Designing a minibinder against a VapC family toxin

The binder covers a mostly helical surface of the target, where nonpolar side chains lie beside charged residues and exposed backbone. The target is a type II toxin-antitoxin system VapC family toxin from Bacteroidota, and the 68-residue binder meets it mainly through its third helix. All structures and binding outcomes here are computed predictions, not measurements.

Target sequence: MYYIDTDVLIHFLVNQNSSLHSQAKILLHQFVEEGNLSLSWLSIQEAAFVLAKLNQPNDVIITSLDFLTATIPINYGPAEFARAVTLAKLVGFKNFNDCLHTAIAEQYCTDLYTCNIKDFGIIKDHTFLNIHFVR

Starting binder: MKKLTKEEMEKILKEALDKYKELRKKGKGYYPKAKKVFDAAADILKKQDEFFYLYAVAKYNVVDRALN

Predicted complex (target, then binder):
Amino acid sequence: MYYIDTDVLIHFLVNQNSSLHSQAKILLHQFVEEGNLSLSWLSIQEAAFVLAKLNQPNDVIITSLDFLTATIPINYGPAEFARAVTLAKLVGFKNFNDCLHTAIAEQYCTDLYTCNIKDFGIIKDHTFLNIHFVR
Amino acid sequence: MKKLTKEEMEKILKEALDKYKELRKKGKGYYPKAKKVFDAAADILKKQDEFFYLYAVAKYNVVDRALN
């Protein structure tokens, strides 16, 4: 299973950068068609917030969330939160949600895809996940 | 090609998934036929709306896993 970080999802859902949008579309098509896509409720919560901040129409937001929830997102709880705190002690709390994404992905995934080279460039040394950068 | 409404696309998807489930329950000899039923619907939906197509495949993956 391949975990998709929120920023890659946003580049798939909204064409902010044509190169990143095209790359995100290729990844999402491949992972959905192979049945290897993993999302989390954390990613969907963040996507809803970001889509609103990007002034997307309500019907577009609703349609996007319908797709994301159709994947049956990964749940998480105290164990993932505790693991995220452990990561944040090593890499800093400023990017706690990236640590939480990592902890959630570790449950079911081997790979994580992100555009956030800065934060995940540090995290990659503290997880078994293969971190892939979309750039 | 005739443009389908969202309601028409939803009906195509529901009928295809219901038939997929029915054929899968008949046993492994029906698995290729079950897959052909879904693939035919997926091809129609892909030509209509790329985003709805991905939604359809995501729902198929959930149904397929539940039957394994």

Mutations always refer to the binder. Each variant is made from, and compared with, the current lead, meaning the best design so far.

1. Problem: Are p.Met9Lys and p.Asn61His worth making? Solution: Probably, yes. A gain in binding is predicted, and this variant becomes the current lead. On helix 3, Asn61 hydrogen-bonds to the backbone of target Val32. His61 keeps that bond, adds backbone bonds to target Glu33 and Gly35, and rests against the glycine. Position 9, on helix 1, has no lasting target contact either way, so histidine is the likelier contributor, though it is not tested alone.

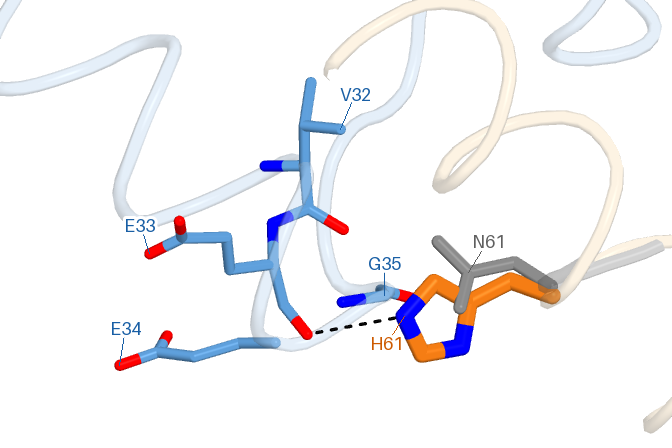
Close-up of p.Asn61His, with the old side chain gray, the new one orange and target Val32, Glu33, Glu34 and Gly35 blue. Dashes in these pictures mark polar contacts in a single prediction; some don't hold up in repeat predictions, and the text doesn't count them.

2. Problem: Does the variant with p.Phe51Leu and p.Leu54Pro outperform the current lead? Solution: No, it is predicted to underperform badly. In the lead, binder Phe51 and Leu54 together cover a largely nonpolar patch that includes target Phe12, Leu13, Val32 and Phe67. The variant cannot be placed reliably on the target. Proline may distort helix 3, but its effect cannot be separated from the change at position 51.

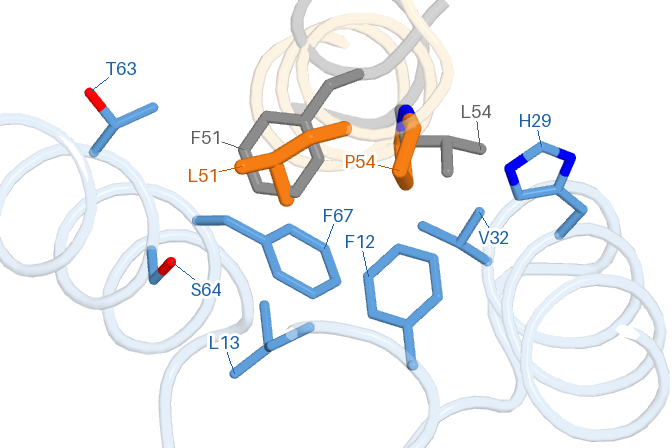
The p.Phe51Leu and p.Leu54Pro sites with target Phe12, Leu13, Val32 and Phe67.

3. Problem: Do p.Lys46His and p.Arg65Asp weaken the interaction? Solution: Yes, it is expected to weaken. Lys46, on helix 2, forms a salt bridge with target Glu33, whereas His46 only grazes target His29. Binder Arg65 brushes target Gly35 and Thr71, and Asp65 makes no persistent contact. The lost salt bridge is a plausible cause, although either mutation could contribute.

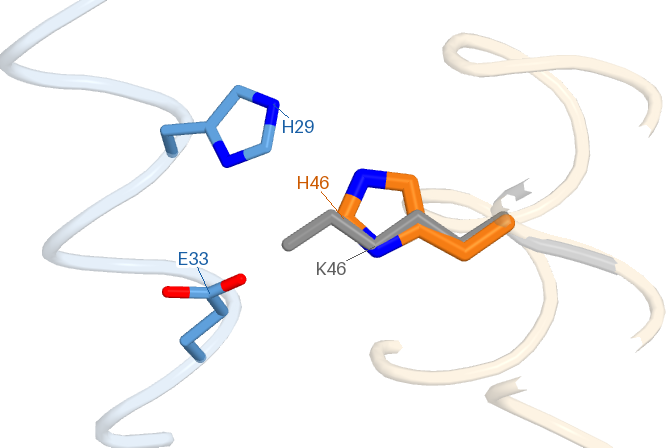
The p.Lys46His site with target His29 and Glu33.

4. Problem: Would p.Leu54Val with p.His61Val make a stronger or a weaker candidate? Solution: Much weaker, the prediction suggests. Binder Leu54 lies against target Phe12, His29 and Val32, while His61 bonds to the target backbone. No dependable bound arrangement emerges with the valines. Valine has less reach than leucine and no side-chain hydrogen-bonding group, so both sites may suffer.

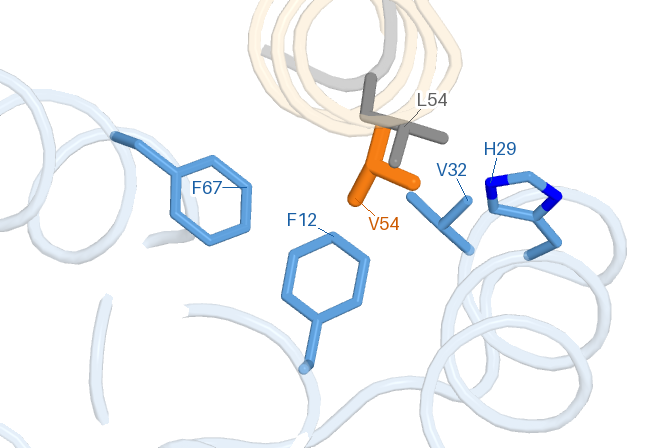
The p.Leu54Val site with target Phe12, His29, Val32 and Phe67.

5. Problem: Is p.Tyr53Asn deleterious to binding? Solution: Yes, it is predicted to be. Tyr53, on helix 3, both leans on target Glu33 and hydrogen-bonds to it, while the shorter asparagine hardly reaches it. Binder Glu50 also loses its hydrogen bond to target His29. A new contact between binder Val57 and target Glu33 apparently fails to compensate.

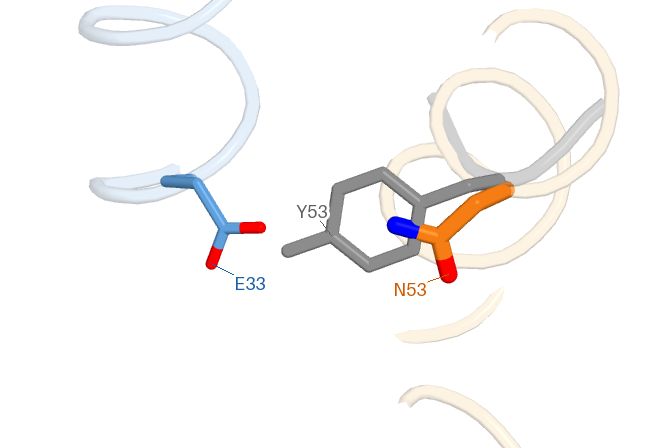
The p.Tyr53Asn site with target Glu33.

6. Problem: Is p.Glu50Tyr worth making? Solution: Probably not; binding is predicted to fall. Glu50, on helix 3, sits against target His29 and hydrogen-bonds to it. Tyrosine only skims target Lys25 and His29, and binder Leu54 loses touch with that histidine. The smaller, acidic side chain seems better suited to these neighbours.

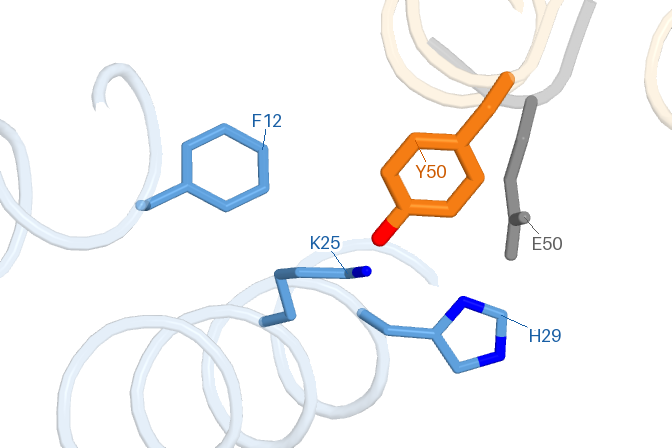
The p.Glu50Tyr site with target Phe12, Lys25 and His29.

7. Problem: Is it fair to say that p.Glu50Thr with p.Tyr53Asp outperforms the current lead? Solution: No, its computed binding is far poorer. The replaced residues supply hydrogen bonds to target His29 and Glu33, and the new complex is too uncertain to interpret. Both replacements are shorter, and aspartate could bring an unfavorable negative charge near target Glu33.

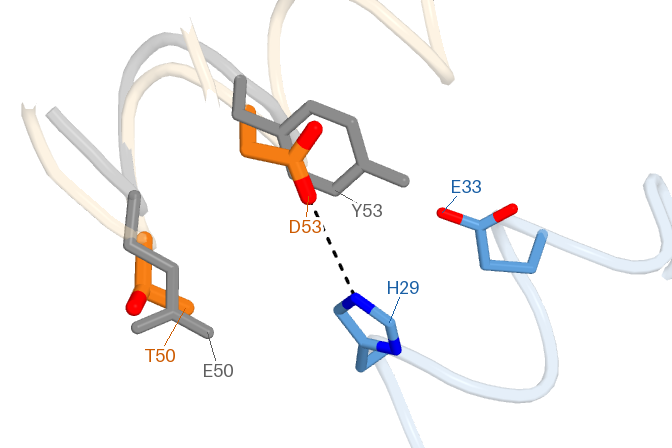
The p.Glu50Thr and p.Tyr53Asp sites with target His29 and Glu33.

8. Problem: Do p.Tyr53Gln and p.Leu54Ala weaken the interaction? Solution: Yes, severely, according to the prediction. The mutations remove the ring that meets target Glu33 and most of the side chain that meets target Phe12, His29 and Val32. Lost packing is a reasonable guess, but there is no trustworthy model of the new contacts to confirm it.

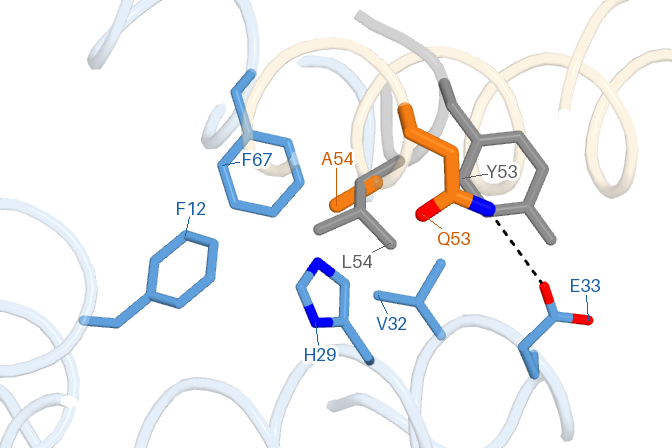
The p.Tyr53Gln and p.Leu54Ala sites with target Phe12, His29, Val32 and Glu33.

9. Problem: Would p.Phe51Ile make a stronger or a weaker candidate? Solution: Stronger, as modelled, and it becomes the current lead. Binder Phe51 contacts target Phe12, Leu13, Thr63 and Phe67; isoleucine here keeps only the phenylalanines. However, binder Glu50 gains contact with target Phe12 and a salt bridge to target Lys25, and binder Tyr53 settles against target His29. The smaller hydrophobic residue may let its neighbours fit more closely.

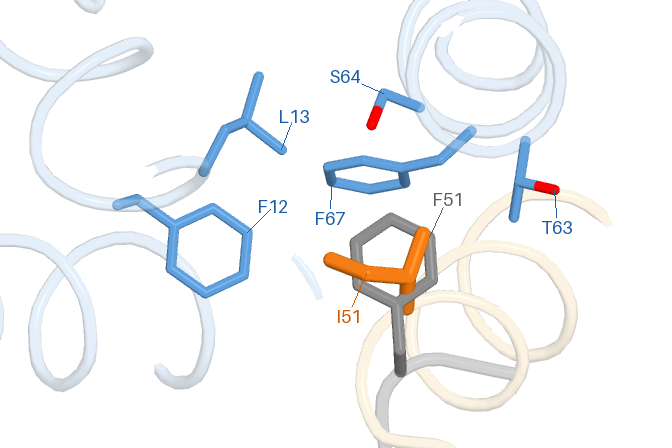
The p.Phe51Ile site with target Phe12, Leu13, Thr63 and Phe67.

10. Problem: Is p.Val62Trp with p.Arg65Tyr deleterious? Solution: Yes, weaker binding is expected. Late in helix 3, tryptophan contacts target Ile72 just as valine does, while tyrosine gives up the arginine's faint touch on target Gly35. The added bulk finds no new partner, but these contacts do not clearly explain the decline.

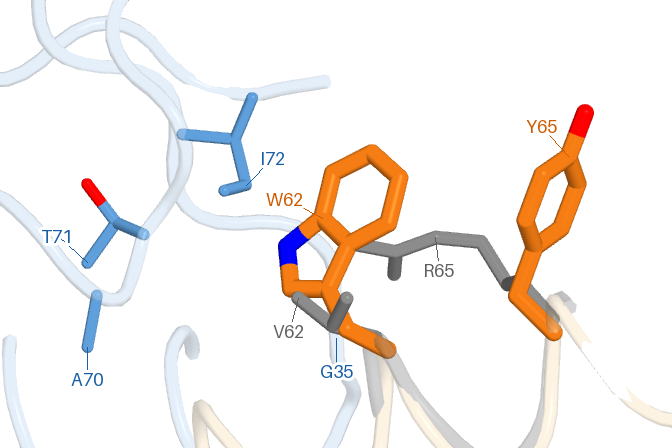
The p.Val62Trp and p.Arg65Tyr sites with target Gly35, Ala70, Thr71 and Ile72.

11. Problem: Are p.Asp43Ala and p.Tyr55Lys worthwhile? Solution: Probably, yes. Predicted binding improves, and both pass into the current lead. Tyr55, on helix 3, lies against target Asp66, Phe67 and Ala70. Lysine keeps the first two contacts and adds a salt bridge to the aspartate, while binder Lys59 picks up target Ala70. The charge pairing may explain the gain, even though binder Glu10 now lies near the like-charged target Asp66. Position 43, on helix 2, has no stable target contact before or after, but an indirect contribution remains possible.

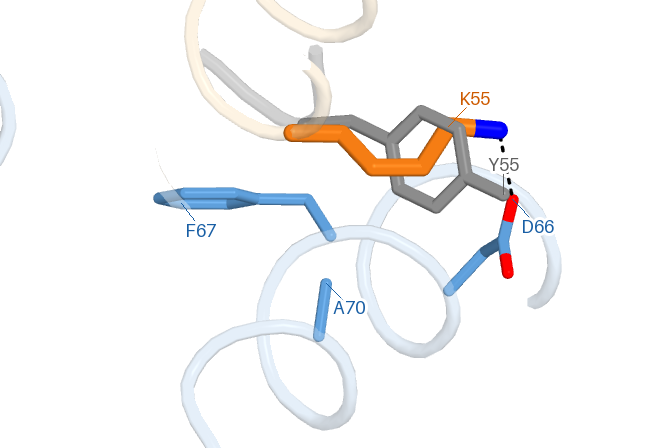
The p.Tyr55Lys site with target Asp66, Phe67 and Ala70.

12. Problem: Does p.Val57Ile with p.His61Asn outperform the current lead? Solution: No, it is predicted to underperform. Binder Ile57 touches target Val32, as valine does. Restoring Asn61 leaves the backbone bond to target Val32 but removes those to target Glu33 and Gly35, and binder Val62 loses target Ile72. This fits the earlier hint that histidine helps, although the isoleucine may share responsibility.

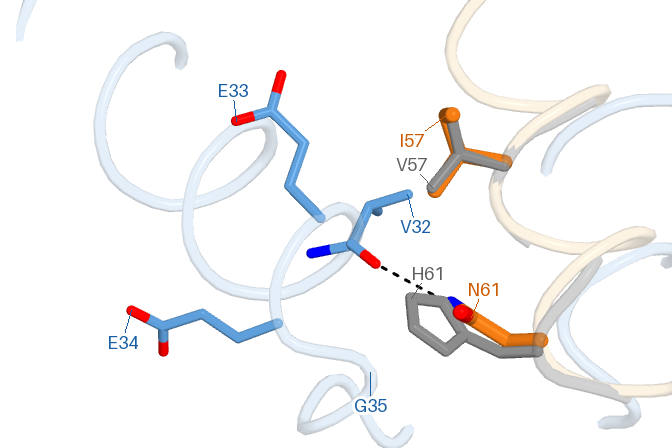
The p.Val57Ile and p.His61Asn sites with target Val32, Glu33 and Gly35.

13. Problem: Do p.Tyr53Ile and p.Val57Lys weaken the interaction? Solution: Yes, a large loss is predicted. Binder position 57 trades contact with target Val32 for packing and a salt bridge with target Glu33. Meanwhile, binder Lys46 loses its own bridge to that glutamate, and Ile53 keeps none of the tyrosine's contacts with target His29 and Glu33. The new salt bridge appears merely to replace an old one, leaving the tyrosine's work undone.

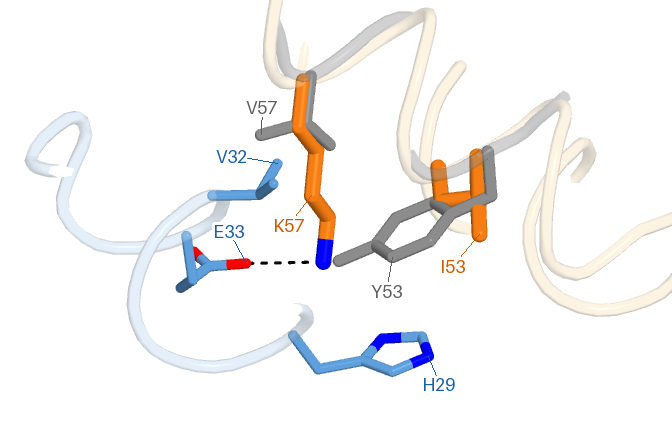
The p.Tyr53Ile and p.Val57Lys sites with target His29, Val32 and Glu33.

14. Problem: Would p.Val57Phe with p.Lys59Trp make a stronger or a weaker candidate? Solution: Weaker, by prediction. On helix 3, position 57 shifts its contact from target Val32 to Glu33, while tryptophan keeps the lysine's contact with target Ala70. Binder Glu10 no longer lies near target Asp66, which ought to help. Losing the valine's nonpolar fit may outweigh that relief, but neither mutation is tested alone.

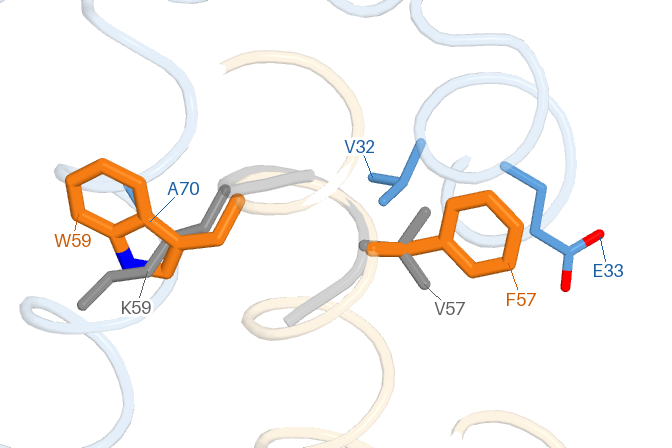
The p.Val57Phe and p.Lys59Trp sites with target Val32, Glu33 and Ala70.

15. Problem: Is p.Glu50Tyr deleterious in the current lead, which now carries Ile51 and Lys55? Solution: Yes, and the predicted loss is large. Tyrosine still touches and hydrogen-bonds to target His29, but lacks the glutamate's salt bridge to target Lys25 and contact with target Phe12. Binder Tyr53 and Leu54 lose target His29, and the bridge from binder Lys46 to target Glu33 disappears. The penalty may exceed that in variant 6 because Glu50 now does more.

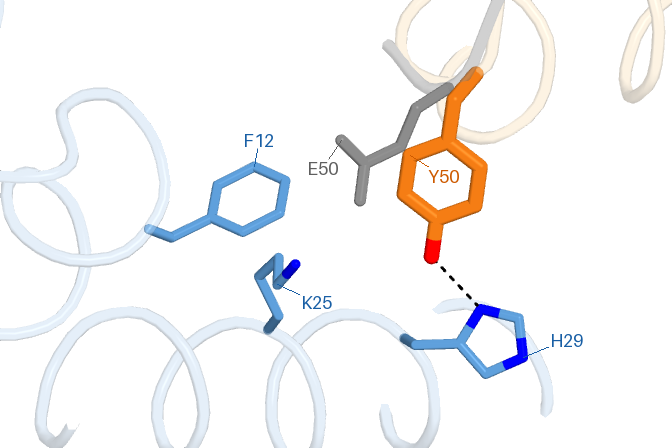
The p.Glu50Tyr site with target Phe12, Lys25 and His29.

16. Problem: Are p.Ile51Met and p.Tyr53Trp worth making? Solution: Probably not; binding is predicted to fall sharply. Methionine matches the isoleucine's present contacts with target Phe12, Thr63 and Phe67. Tryptophan still meets target Glu33, but loses the hydrogen bond and the contact with target His29. Binder Lys46 and Glu50 lose their salt bridges, and Glu50 leaves target Phe12, although binder Lys55 gains target Ala70. The larger ring may disrupt this polar network, but methionine cannot be cleared.

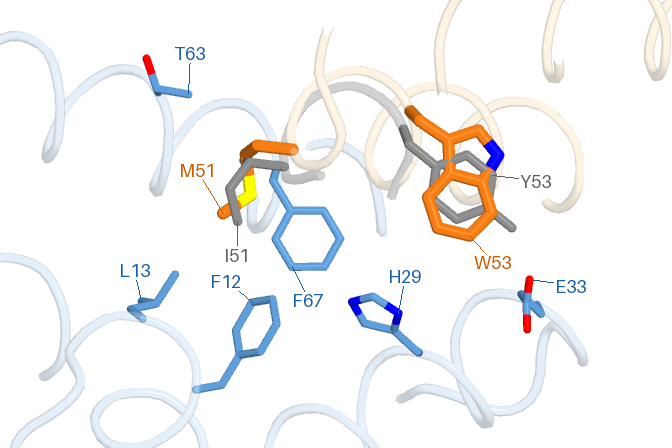
The p.Ile51Met and p.Tyr53Trp sites with target Phe12, His29, Glu33 and Phe67.

The best design overall is variant 11, which carries p.Met9Lys, p.Asp43Ala, p.Phe51Ile, p.Tyr55Lys and p.Asn61His. It is predicted to bind far better than the starting binder, and its interface is modelled with confidence.

Final binder: MKKLTKEEKEKILKEALDKYKELRKKGKGYYPKAKKVFDAAAAILKKQDEIFYLKAVAKYHVVDRALN

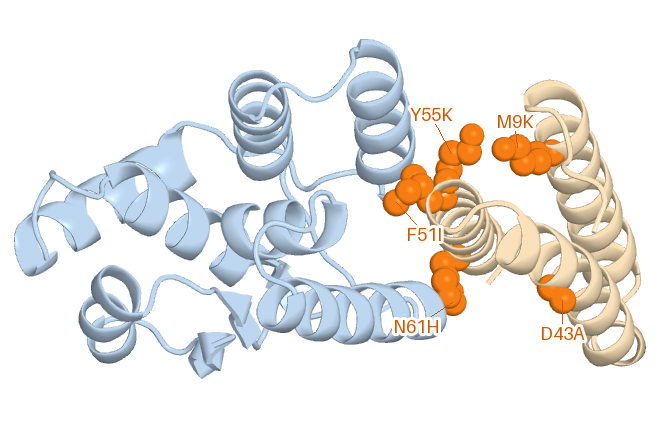
The final complex, with the target pale blue, the binder pale orange and side chains that differ from the start as orange spheres.

The predictions favor a binder whose third helix lays moderately sized hydrophobic residues on the target. Binder Ile51 and Leu54 cover target Phe12 and Phe67, while binder Val57, Ala58 and Val62 meet target Val32, Ala70 and Ile72, respectively.

Around this core, they favor matched polar partners: glutamate at binder position 50 for target Lys25 and His29, lysine at 46 and tyrosine at 53 for target Glu33, lysine at 55 for target Asp66, and histidine at 61 for the target backbone near Gly35.

They disfavor tyrosine at binder position 50 and every tested replacement of Tyr53. On evidence from paired mutations only, they also disfavor proline or shorter side chains at 54, bulky aromatics at 57, 59, 62 and 65, and new charge pairs gained at the cost of existing contacts.